H: and L: antibody replacements against a GAG-pre-integrase domain protein

The target is the GAG-pre-integrase domain-containing protein from Dothideomycetes; the sequence shown may be one domain of it.

Target sequence: MVVLEVIEPKYKSDSKWLKDAGYDGMPQFMISYGLKFPEDIDEAKKLIDGFREEQQAEFEAKYKRNTTDPKVIEAAMLWHRRMGHMNYHAVKELPQHSTGMDVDFSKLNVNDLPACSACSSAGMNPFEET

Starting design, an antibody Fv with heavy chain (H:) and light chain (L:), each numbered sequentially: VH: QVQLVQSGAEVKKPGSSVKVSCKASGYNFSTSSMHWVRQAPGQGLEWMGWIIALDDLTQYNEKFKGRVTITADKSTSTAYMELSSLRSEDTAVYYCARFGGHTAYWGQGTTVTVSS VL: DIQMTQSPSSLSASVGDRVTITCKASQNIYEDLAWYQQKPGKAPKSLISSADILQSGVPSRFSGSGSGTDFTLTISSLQPEDFATYFCQQDKKEPYTFGQGTKVEIK

A model of the two together, with the target as the first chain:
């Protein structure tokens, strides 16, 4: 888990990145990597840039994995209701041509779907598969 | 928990020196920075400098023109600030502080009074 | 060195008022600004770091905003215990510099 999940890594200043990572500042960071302050400051900045880029790639991968297009979410909830509150995994398996919609449920992350109050009131859990 | 405990109040004559201590506990003293900040009566805060004890790496506010010396003793986890050639305008409360990540920890302050 | 200018230097307000204090940096400091509260005879207390990150144990009525050169500390509903002097500090470039302070008095 990246400690810096609150703010998108690419928008952090060097100072913000250092604080989020728990460093007192650039000199302490440099000492921890065997760099000489202030002579090696450009090398230290390149290290931070590298860490920031890697954290950004990890953030984007996590975002894509855990985030579904809102239009796909809305369509999934519509079909959940239409099909008598079928479980969300079953919604994901609906064939696109059978729904008559231009959304692709194959990329739907079921965990992005909201709780359904009607299901909850009826004692059902739409996140359960079987 | 982080704790910074400073030495007691001092009364000094113009032209003399003062050395204020700051004993740290609750974190890795030798690899962390220690800052010194002062506040004259009724005035704002003025940054004096910092030290990282591991390498004796220091930086000073140029305003003090070499009158300030910051040192550290790793074995006792104690930082020191010495101000020489004291003047009446050096009358202030002197703080040690650790700025670690998003958190700042402050010593209780040491009042230094410079009077003839 | 980066100069920090606070406004106002002092203010009086009633309990429940919304109080706004501003801090202006002489050059771009991005989000690298902290806010401190100081009561008479006490060391400063951290309120906010990185312009808008509220410190643990600080009431939610305190908030910070801004980036670049213009920053704001807001107290949404002033309480009697908020009587104090407030300082901003830039931590973009060492040596750190502080604003001159804003004294908040409760009417």
């Amino acid at each position: 888990m990246v400690v810096l999940e609150v703010i998108e890594p690419k928008y952090k200043s060097d100072s913000k990145w250092l604080k989020d990572a728990g460093y007192d500042g650039m000199p302490q960071f440099m000492i921890s990597y065997g760099l000489k302050f202030p002579e090696d400051i450009d090398e230290a900045k390149k290290l931070i840039d590298g860490f920031r880029e890697e954290q950004q790639a990890e953030f984007e991968a996590k975002y894509k994995r855990n985030t579904t297009d809102p239009k796909v979410i809305e369509a999934a909830m519509l079909w959940h209701r239409r099909m008598g509150h079928m479980n969300y995994h079953a919604v994901k398996e609906l064939p696109q041509h059978s729904t008559g919609m231009d959304v692709d449920f194959s990329k739907l992350n079921v965990n992005d779907l909201p709780a359904c109050s009607a299901c909850s009131s009826a004692g059902m859990n739409p996140f359960e598969e079987t | 928990q982080v704790q910074l405990v400073q030495s007691g109040a001092e009364v000094k004559k113009p032209g003399s020196s003062v050395k204020v201590s700051c004993k740290a506990s609750g974190y890795n003293f030798s690899t962390s920075s220690m800052h010194w900040v002062r506040q004259a009566p009724g005035q704002g805060l003025e940054w004096m400098g910092w030290i990282i004890a591991l390498d004796d790496l220091t930086q000073y506010n140029e305003k003090f023109k070499g009158r300030v010396t910051i040192t550290a003793d790793k074995s006792t986890s104690t930082a020191y600030m010495e101000l020489s050639s004291l003047r009446s305008e050096d009358t202030a409360v002197y703080y040690c502080a650790r700025f670690g990540g998003h958190t700042a920890y402050w010593g209780q302050g040491t009042t230094v009074t410079v009077s003839s | 060195d980066i100069q920090m200018t606070q406004s106002p230097s002092s203010l009086s307000a009633s309990v429940g008022d919304r109080v706004t204090i501003t801090c202006k940096a002489s050059q771009n400091i991005y989000e690298d600004l902290a806010w401190y509260q100081q009561k008479p005879g006490k060391a400063p207390k951290s309120l906010i770091s990185s312009a808008d990150i509220l410190q643990s144990g600080v009431p939610s009525r305190f908030s910070g905003s801004g980036s670049g050169t213009d920053f704001t500390l807001t107290i949404s509903s002033l309480q009697p215990e908020d009587f104090a002097t407030y300082f901003c500090q830039q931590d973009k470039k060492e040596p750190y510099t502080f604003g001159q302070g804003t004294k908040v008095e409760i009417k």

Everything below, structures and outcomes alike, is computed; nothing has been measured in an assay.

Trial 1 replaces H:Gly101 to Ser, in CDR-H3. The replacement is predicted to be strongly deleterious, and the starting design stays the running best. In that design, the backbone of H:Gly101 shares a hydrogen bond with the backbone of target Tyr23. The serine variant is not placed with confidence, so its own contacts cannot be read. A likely reason is size: even a small side chain may be too much where glycine has none.

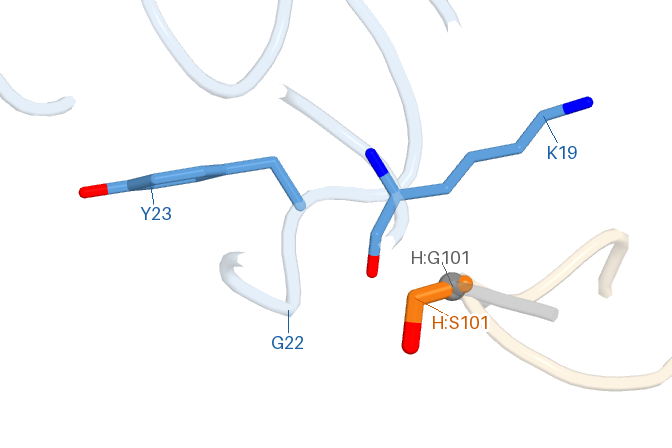
H:Gly101 to Ser beside target Lys19, Gly22 and Tyr23, with the old side chain in gray, the new one in orange and the target's residues in blue. Each close-up shows one of several predicted models, with close polar atoms joined by dashes; the text counts only contacts that most of the models share.

Trial 2 takes the neighbouring CDR-H3 residue, H:Gly100 to His. This is predicted to be beneficial, and the histidine is carried forward. Glycine makes only slight contact with target Asp24, whereas histidine forms a hydrogen bond to it. In the same model H:Arg98 loses its salt bridge with Asp24, so the gain comes with a cost nearby. The improvement plausibly reflects a polar side chain meeting an acidic one.

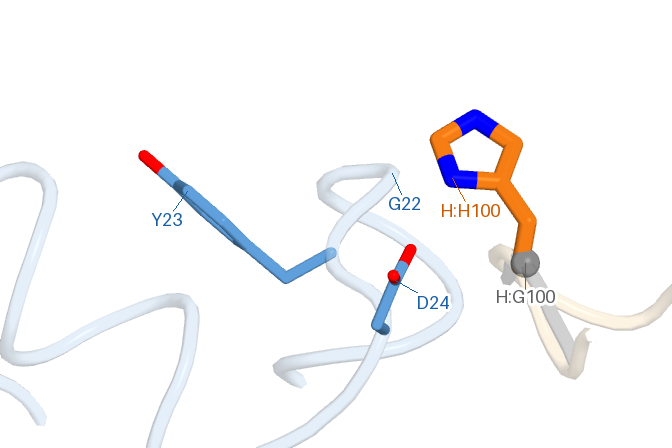
H:Gly100 to His, with target Gly22, Tyr23 and Asp24.

Trial 3 moves to CDR-H2 with H:Ile52 to Thr. Predicted to be strongly deleterious, it leaves the running best unchanged. The isoleucine lies against target Pro27, Gln28 and Ile31. No reliable placement emerges for the threonine variant, so what replaces those contacts is unknown. Threonine is smaller and more polar than isoleucine, which probably suits this largely nonpolar patch less well.

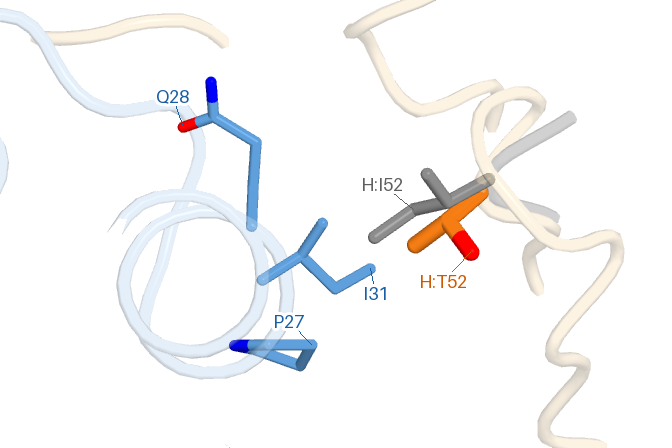
H:Ile52 to Thr near target Pro27, Gln28 and Ile31, the variant laid onto the earlier design's pose.

Trial 4 makes two CDR-H2 replacements, H:Leu57 to Phe and H:Gln59 to Leu. The pair is predicted to be strongly deleterious and is dropped. Phenylalanine keeps the leucine's contact with target Phe37 and adds Pro38, but Leu59 loses the contact with Phe37 that glutamine had. Elsewhere, H:Arg98 regains its salt bridge with Asp24, while the backbone hydrogen bond from H:Thr31 to Gln28 disappears, as does the side-chain hydrogen bond from H:Ser33 to Asp24. With gains and losses mixed, the contacts do not settle which replacement does the harm.

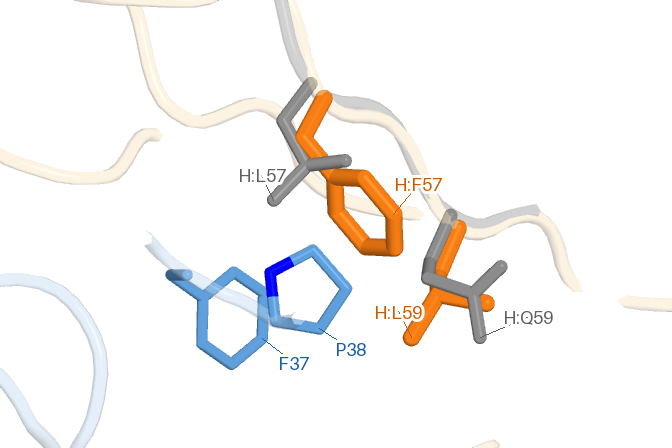
H:Leu57 to Phe and H:Gln59 to Leu by target Phe37 and Pro38, the old binder laid onto the new pose.

Trial 5 combines H:Ser33 to Tyr, in CDR-H1, with H:His102 to Tyr, in CDR-H3. Together they are predicted to be strongly deleterious, and neither is kept. In the running best, H:Ser33 hydrogen-bonds to target Asp24 through both backbone and side chain, while H:His102 rests on Lys19 and hydrogen-bonds to Asp20. The double variant has no trustworthy placement. Tyrosine is far bulkier than serine, so crowding at position 33 is one possible cause, but the two changes cannot be separated.

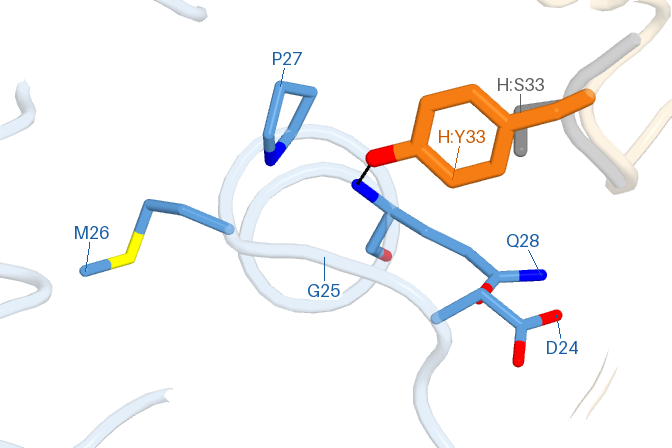
H:Ser33 to Tyr, with target Asp24, Pro27 and Gln28 among the residues drawn.

Trial 6 returns to CDR-H2 with H:Asp55 to Tyr and H:Leu57 to Trp. Modelled together, they are predicted to be beneficial, and both enter the running best. Asp55 only grazes target Ile31, while tyrosine lies firmly against it. Leu57 touches Phe37; tryptophan covers Phe37, Pro27, Ile31 and Lys36. H:Arg98 also regains its salt bridge with Asp24, though H:Ser33 keeps only its backbone hydrogen bond there and H:Ile52 leaves Gln28. Larger aromatic surfaces on a mostly nonpolar patch probably help, but the share owed to each is unknown.

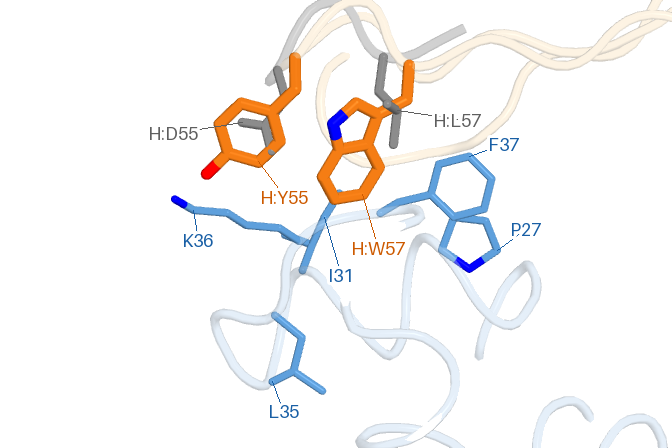
H:Leu57 to Trp and H:Asp55 to Tyr around target Pro27, Ile31, Lys36 and Phe37.

Trial 7 pairs H:Trp57 to Leu with L:Glu31 to Asp, the latter in CDR-L1. The combination is predicted to be deleterious, so the running best stands. Leucine retains only Phe37 of the four target residues that tryptophan covers. On the light chain, the glutamate's hydrogen bond to the backbone of target Ser13 and its packing against Lys16 dwindle to slight contact. Some bonds return elsewhere, including the one from the H:Ser33 side chain to Asp24, but they do not offset the change. Both new side chains are smaller, which fits the lost contacts without showing which loss matters more.

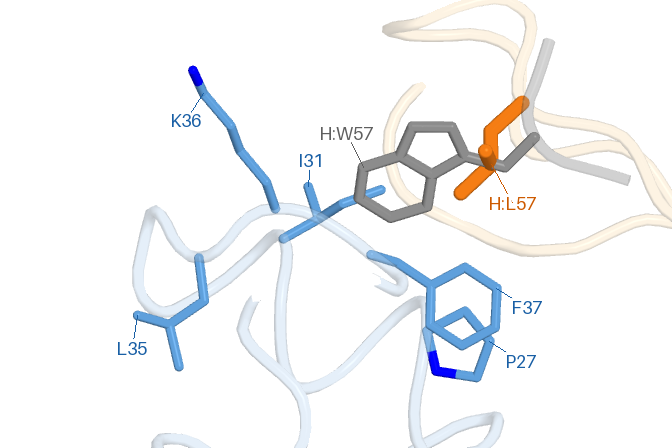
H:Trp57 to Leu, with target Pro27, Ile31, Lys36 and Phe37.

Trial 8 replaces H:Arg98 to Gly in CDR-H3. On its own this is predicted to be strongly deleterious, and the arginine remains. It forms a salt bridge with target Asp24 in the running best. The glycine variant cannot be placed dependably, but glycine has no side chain and no charge to offer the aspartate, which probably explains much of the damage.

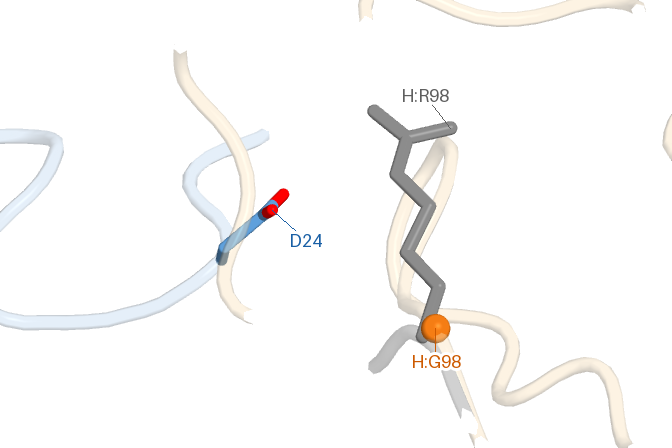
H:Arg98 to Gly at target Asp24, the variant laid onto the earlier design's pose.

Trial 9 applies H:Trp57 to Leu and H:His100 to Gly, restoring the starting residues at both positions. The result is predicted to be strongly deleterious, and the running best does not move. Tryptophan's broad contact with target Pro27, Ile31, Lys36 and Phe37 is at stake, as is histidine's hydrogen bond to Asp24. The model gives no dependable view of the variant. Losing aromatic surface and a polar partner together is a reasonable explanation, although neither loss is isolated here.

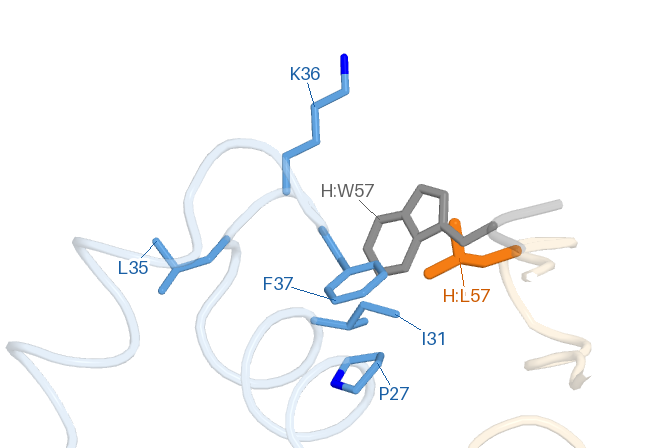
H:Trp57 to Leu near target Pro27, Ile31, Lys36 and Phe37.

Trial 10 joins H:Ser33 to Val, in CDR-H1, with L:Tyr30 to Ile, in CDR-L1. The pair is predicted to be beneficial and becomes part of the running best. Valine keeps the backbone hydrogen bond to target Asp24, and its side chain now packs against that residue, as does H:Arg98. On the light chain, tyrosine has only slight contact with Ser13, while isoleucine sits closely on it. The heavy-chain change is probably tolerated because the surviving hydrogen bond comes from the backbone, not the serine side chain.

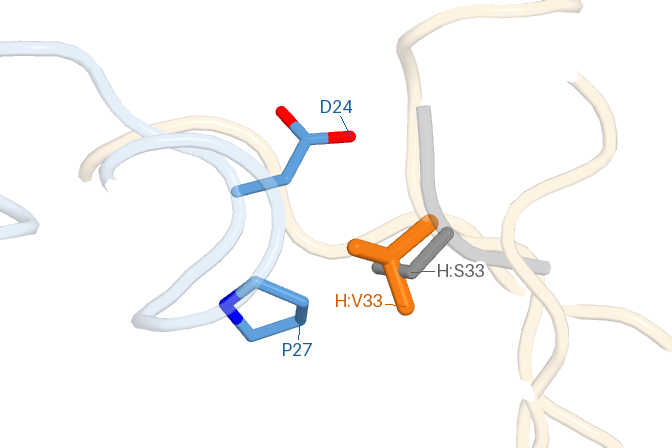
H:Ser33 to Val, with target Asp24 and Pro27.

Trial 11 tests H:Tyr55 to Trp, in CDR-H2, with L:Ser49 to Gly, in the light-chain framework. This double replacement is predicted to be strongly deleterious, and tyrosine and serine stay. Tryptophan still packs on target Ile31, and L:Ser49 gives up only a faint contact with Lys19. The losses lie nearby: H:Trp50 leaves Phe37, H:Leu54 leaves Ile31, and H:Arg98 no longer packs on Asp24. The bulkier tryptophan may disturb its neighbours, but new light-chain hydrogen bonds to Ser13 and Ser15 also appear, and the contacts do not fully account for so large a drop.

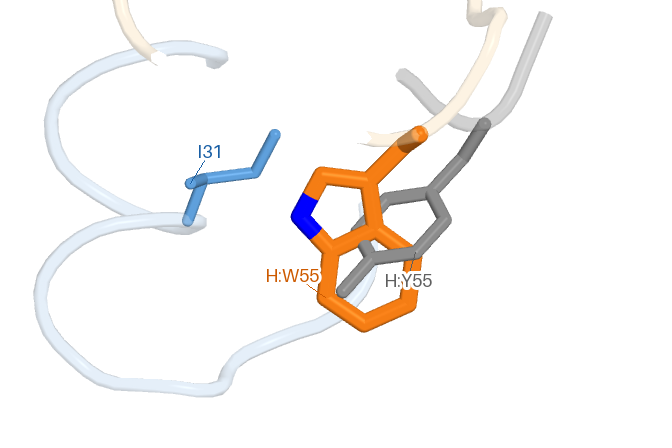
H:Tyr55 to Trp against target Ile31.

Trial 12 changes H:Trp50 to Tyr, in CDR-H2, and L:Asp32 to Gln, in CDR-L1. Predicted to be strongly deleterious as a pair, the changes are not kept. H:Trp50 packs on target Pro27 and Phe37; tyrosine barely reaches Pro27. L:Asp32 loses its hydrogen bond to Ser13, though glutamine still lies against Ser15. H:Trp57 also lets go of Pro27 and Lys36, and H:Gln59 of Phe37. Reduced aromatic coverage is a plausible cause, but the light-chain change could contribute.

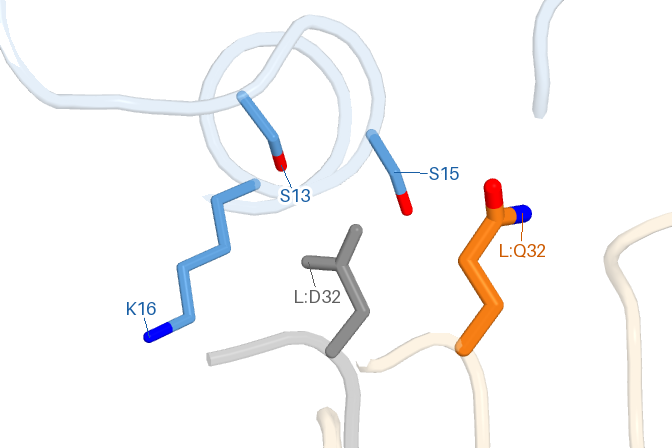
L:Asp32 to Gln, with target Ser13, Ser15 and Lys16.

Trial 13 replaces L:Lys93 to Gly in CDR-L3. The outcome is predicted to be neutral, and the running best keeps its lysine. Neither residue makes steady contact with the target. Removing a long, charged side chain therefore seems to matter little here, probably because it has no partner across the interface.

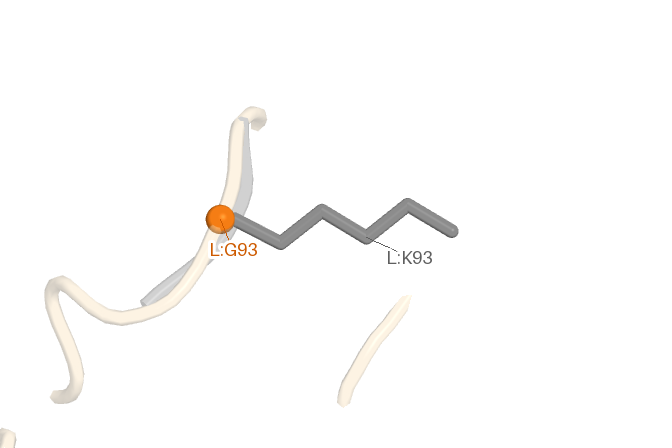
L:Lys93 to Gly, with no target residue close enough to be drawn.

Trial 14 makes H:Ile52 to Arg, in CDR-H2, and L:Asp91 to Thr, in CDR-L3. Both are discarded, since the pair is predicted to be strongly deleterious. Isoleucine packs on target Pro27 and Ile31, while the aspartate hydrogen-bonds to Ser15 and forms a salt bridge with Lys19. The variant's pose is too uncertain to interpret. Placing a charge on a nonpolar patch while removing one opposite a lysine is unfavourable chemistry on both counts, but the trial cannot divide the blame.

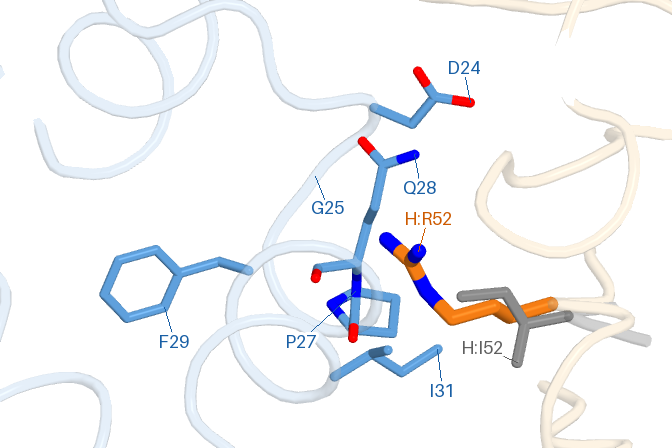
H:Ile52 to Arg, with target Pro27, Gln28 and Ile31 among the residues drawn, the variant laid onto the earlier design's pose.

Trial 15 replaces L:Ile30 to Tyr, putting back the starting residue in CDR-L1. It is predicted to be neutral, and isoleucine stays in the running best. Both side chains pack on target Ser13, which fits the lack of change. The result also suggests that H:Val33, more than L:Ile30, accounts for the predicted gain when those two arrive together.

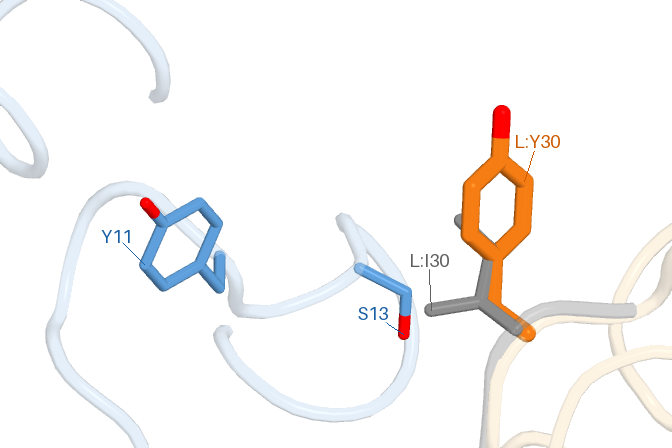
L:Ile30 to Tyr by target Tyr11 and Ser13.

Trial 16 replaces L:Asp32 to Met, also in CDR-L1. As a single change it is predicted to be strongly deleterious, and aspartate is retained. Methionine still packs on target Ser15 but loses the hydrogen bond to Ser13. The surroundings shift too: L:Asp91 drops its hydrogen bond to Ser15, and L:Glu31 exchanges a bond to the backbone of Ser13 for another to that serine. Methionine's nonpolar side chain is probably a poor substitute for a charged, hydrogen-bonding one beside these serines.

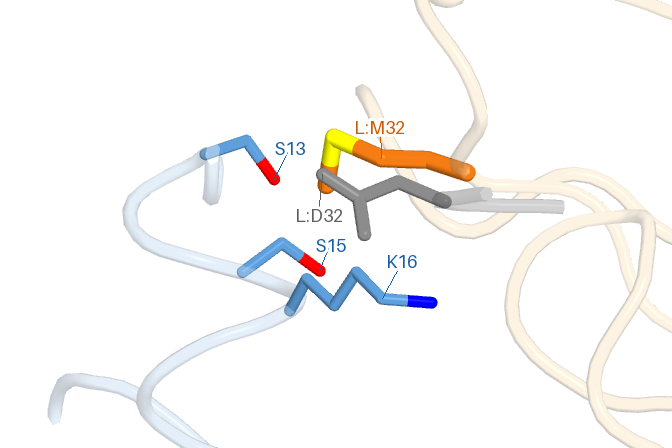
L:Asp32 to Met, with target Ser13, Ser15 and Lys16.

Trial 17 combines H:Tyr55 to Val, in CDR-H2, with H:Arg98 to Ser, in CDR-H3. They are predicted to be strongly deleterious together, and the running best is unchanged. Valine still packs on target Ile31, though H:Leu54 no longer does. Serine has no steady contact, so the arginine's packing and salt bridge with Asp24 both vanish, along with the hydrogen bond from H:His100. Loss of the positive charge is the likelier main cause, since H:Arg98 to Gly alone is also strongly deleterious, but a contribution from position 55 remains possible.

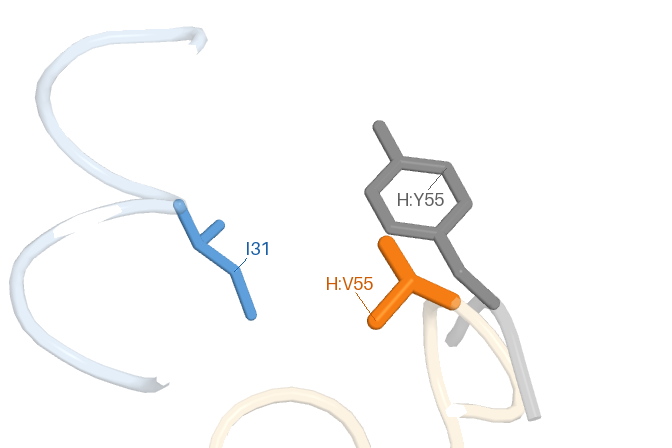
H:Tyr55 to Val at target Ile31.

The overall best is the design reached in trial 10. It carries H:Val33, H:Tyr55, H:Trp57, H:His100 and L:Ile30, and is predicted to bind far better than the starting design, with moderate confidence in its modelled interface.

Final design: VH: QVQLVQSGAEVKKPGSSVKVSCKASGYNFSTSVMHWVRQAPGQGLEWMGWIIALYDWTQYNEKFKGRVTITADKSTSTAYMELSSLRSEDTAVYYCARFHGHTAYWGQGTTVTVSS VL: DIQMTQSPSSLSASVGDRVTITCKASQNIIEDLAWYQQKPGKAPKSLISSADILQSGVPSRFSGSGSGTDFTLTISSLQPEDFATYFCQQDKKEPYTFGQGTKVEIK

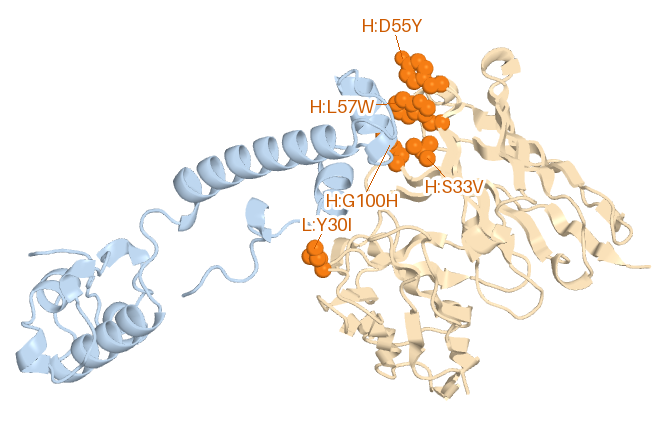
The whole final complex, with the target in pale blue, the binder in pale orange and the side chains that differ from the start as orange spheres.

What the predictions favor is a binder that meets three kinds of surface. Around target Asp24, they favor a positive charge at H:98, where glycine alone is strongly deleterious, and a hydrogen-bonding histidine at H:100. H:33 can be a small nonpolar valine, since its backbone holds the hydrogen bond. Next door, H:101 is best left as glycine.

The patch formed by target Pro27, Ile31 and Phe37 calls for nonpolar and aromatic side chains: isoleucine at H:52, tryptophan at H:50 and H:57, and tyrosine at H:55. The case for isoleucine is firmest, because threonine fails alone; evidence at the other three comes only from paired replacements. More bulk is not automatically better, as the pair containing H:Trp55 shows.

Along target Ser13, Ser15, Lys16 and Lys19, the light chain does best with acidic residues. L:Asp32 is the clearest requirement, while L:Glu31 and L:Asp91 look useful but are tested only in pairs. L:30 accepts isoleucine or tyrosine, and L:93 appears free to vary. The changes to avoid are losing the charge at H:98 or L:32, adding a side chain at H:101, and placing polar or charged groups at H:52.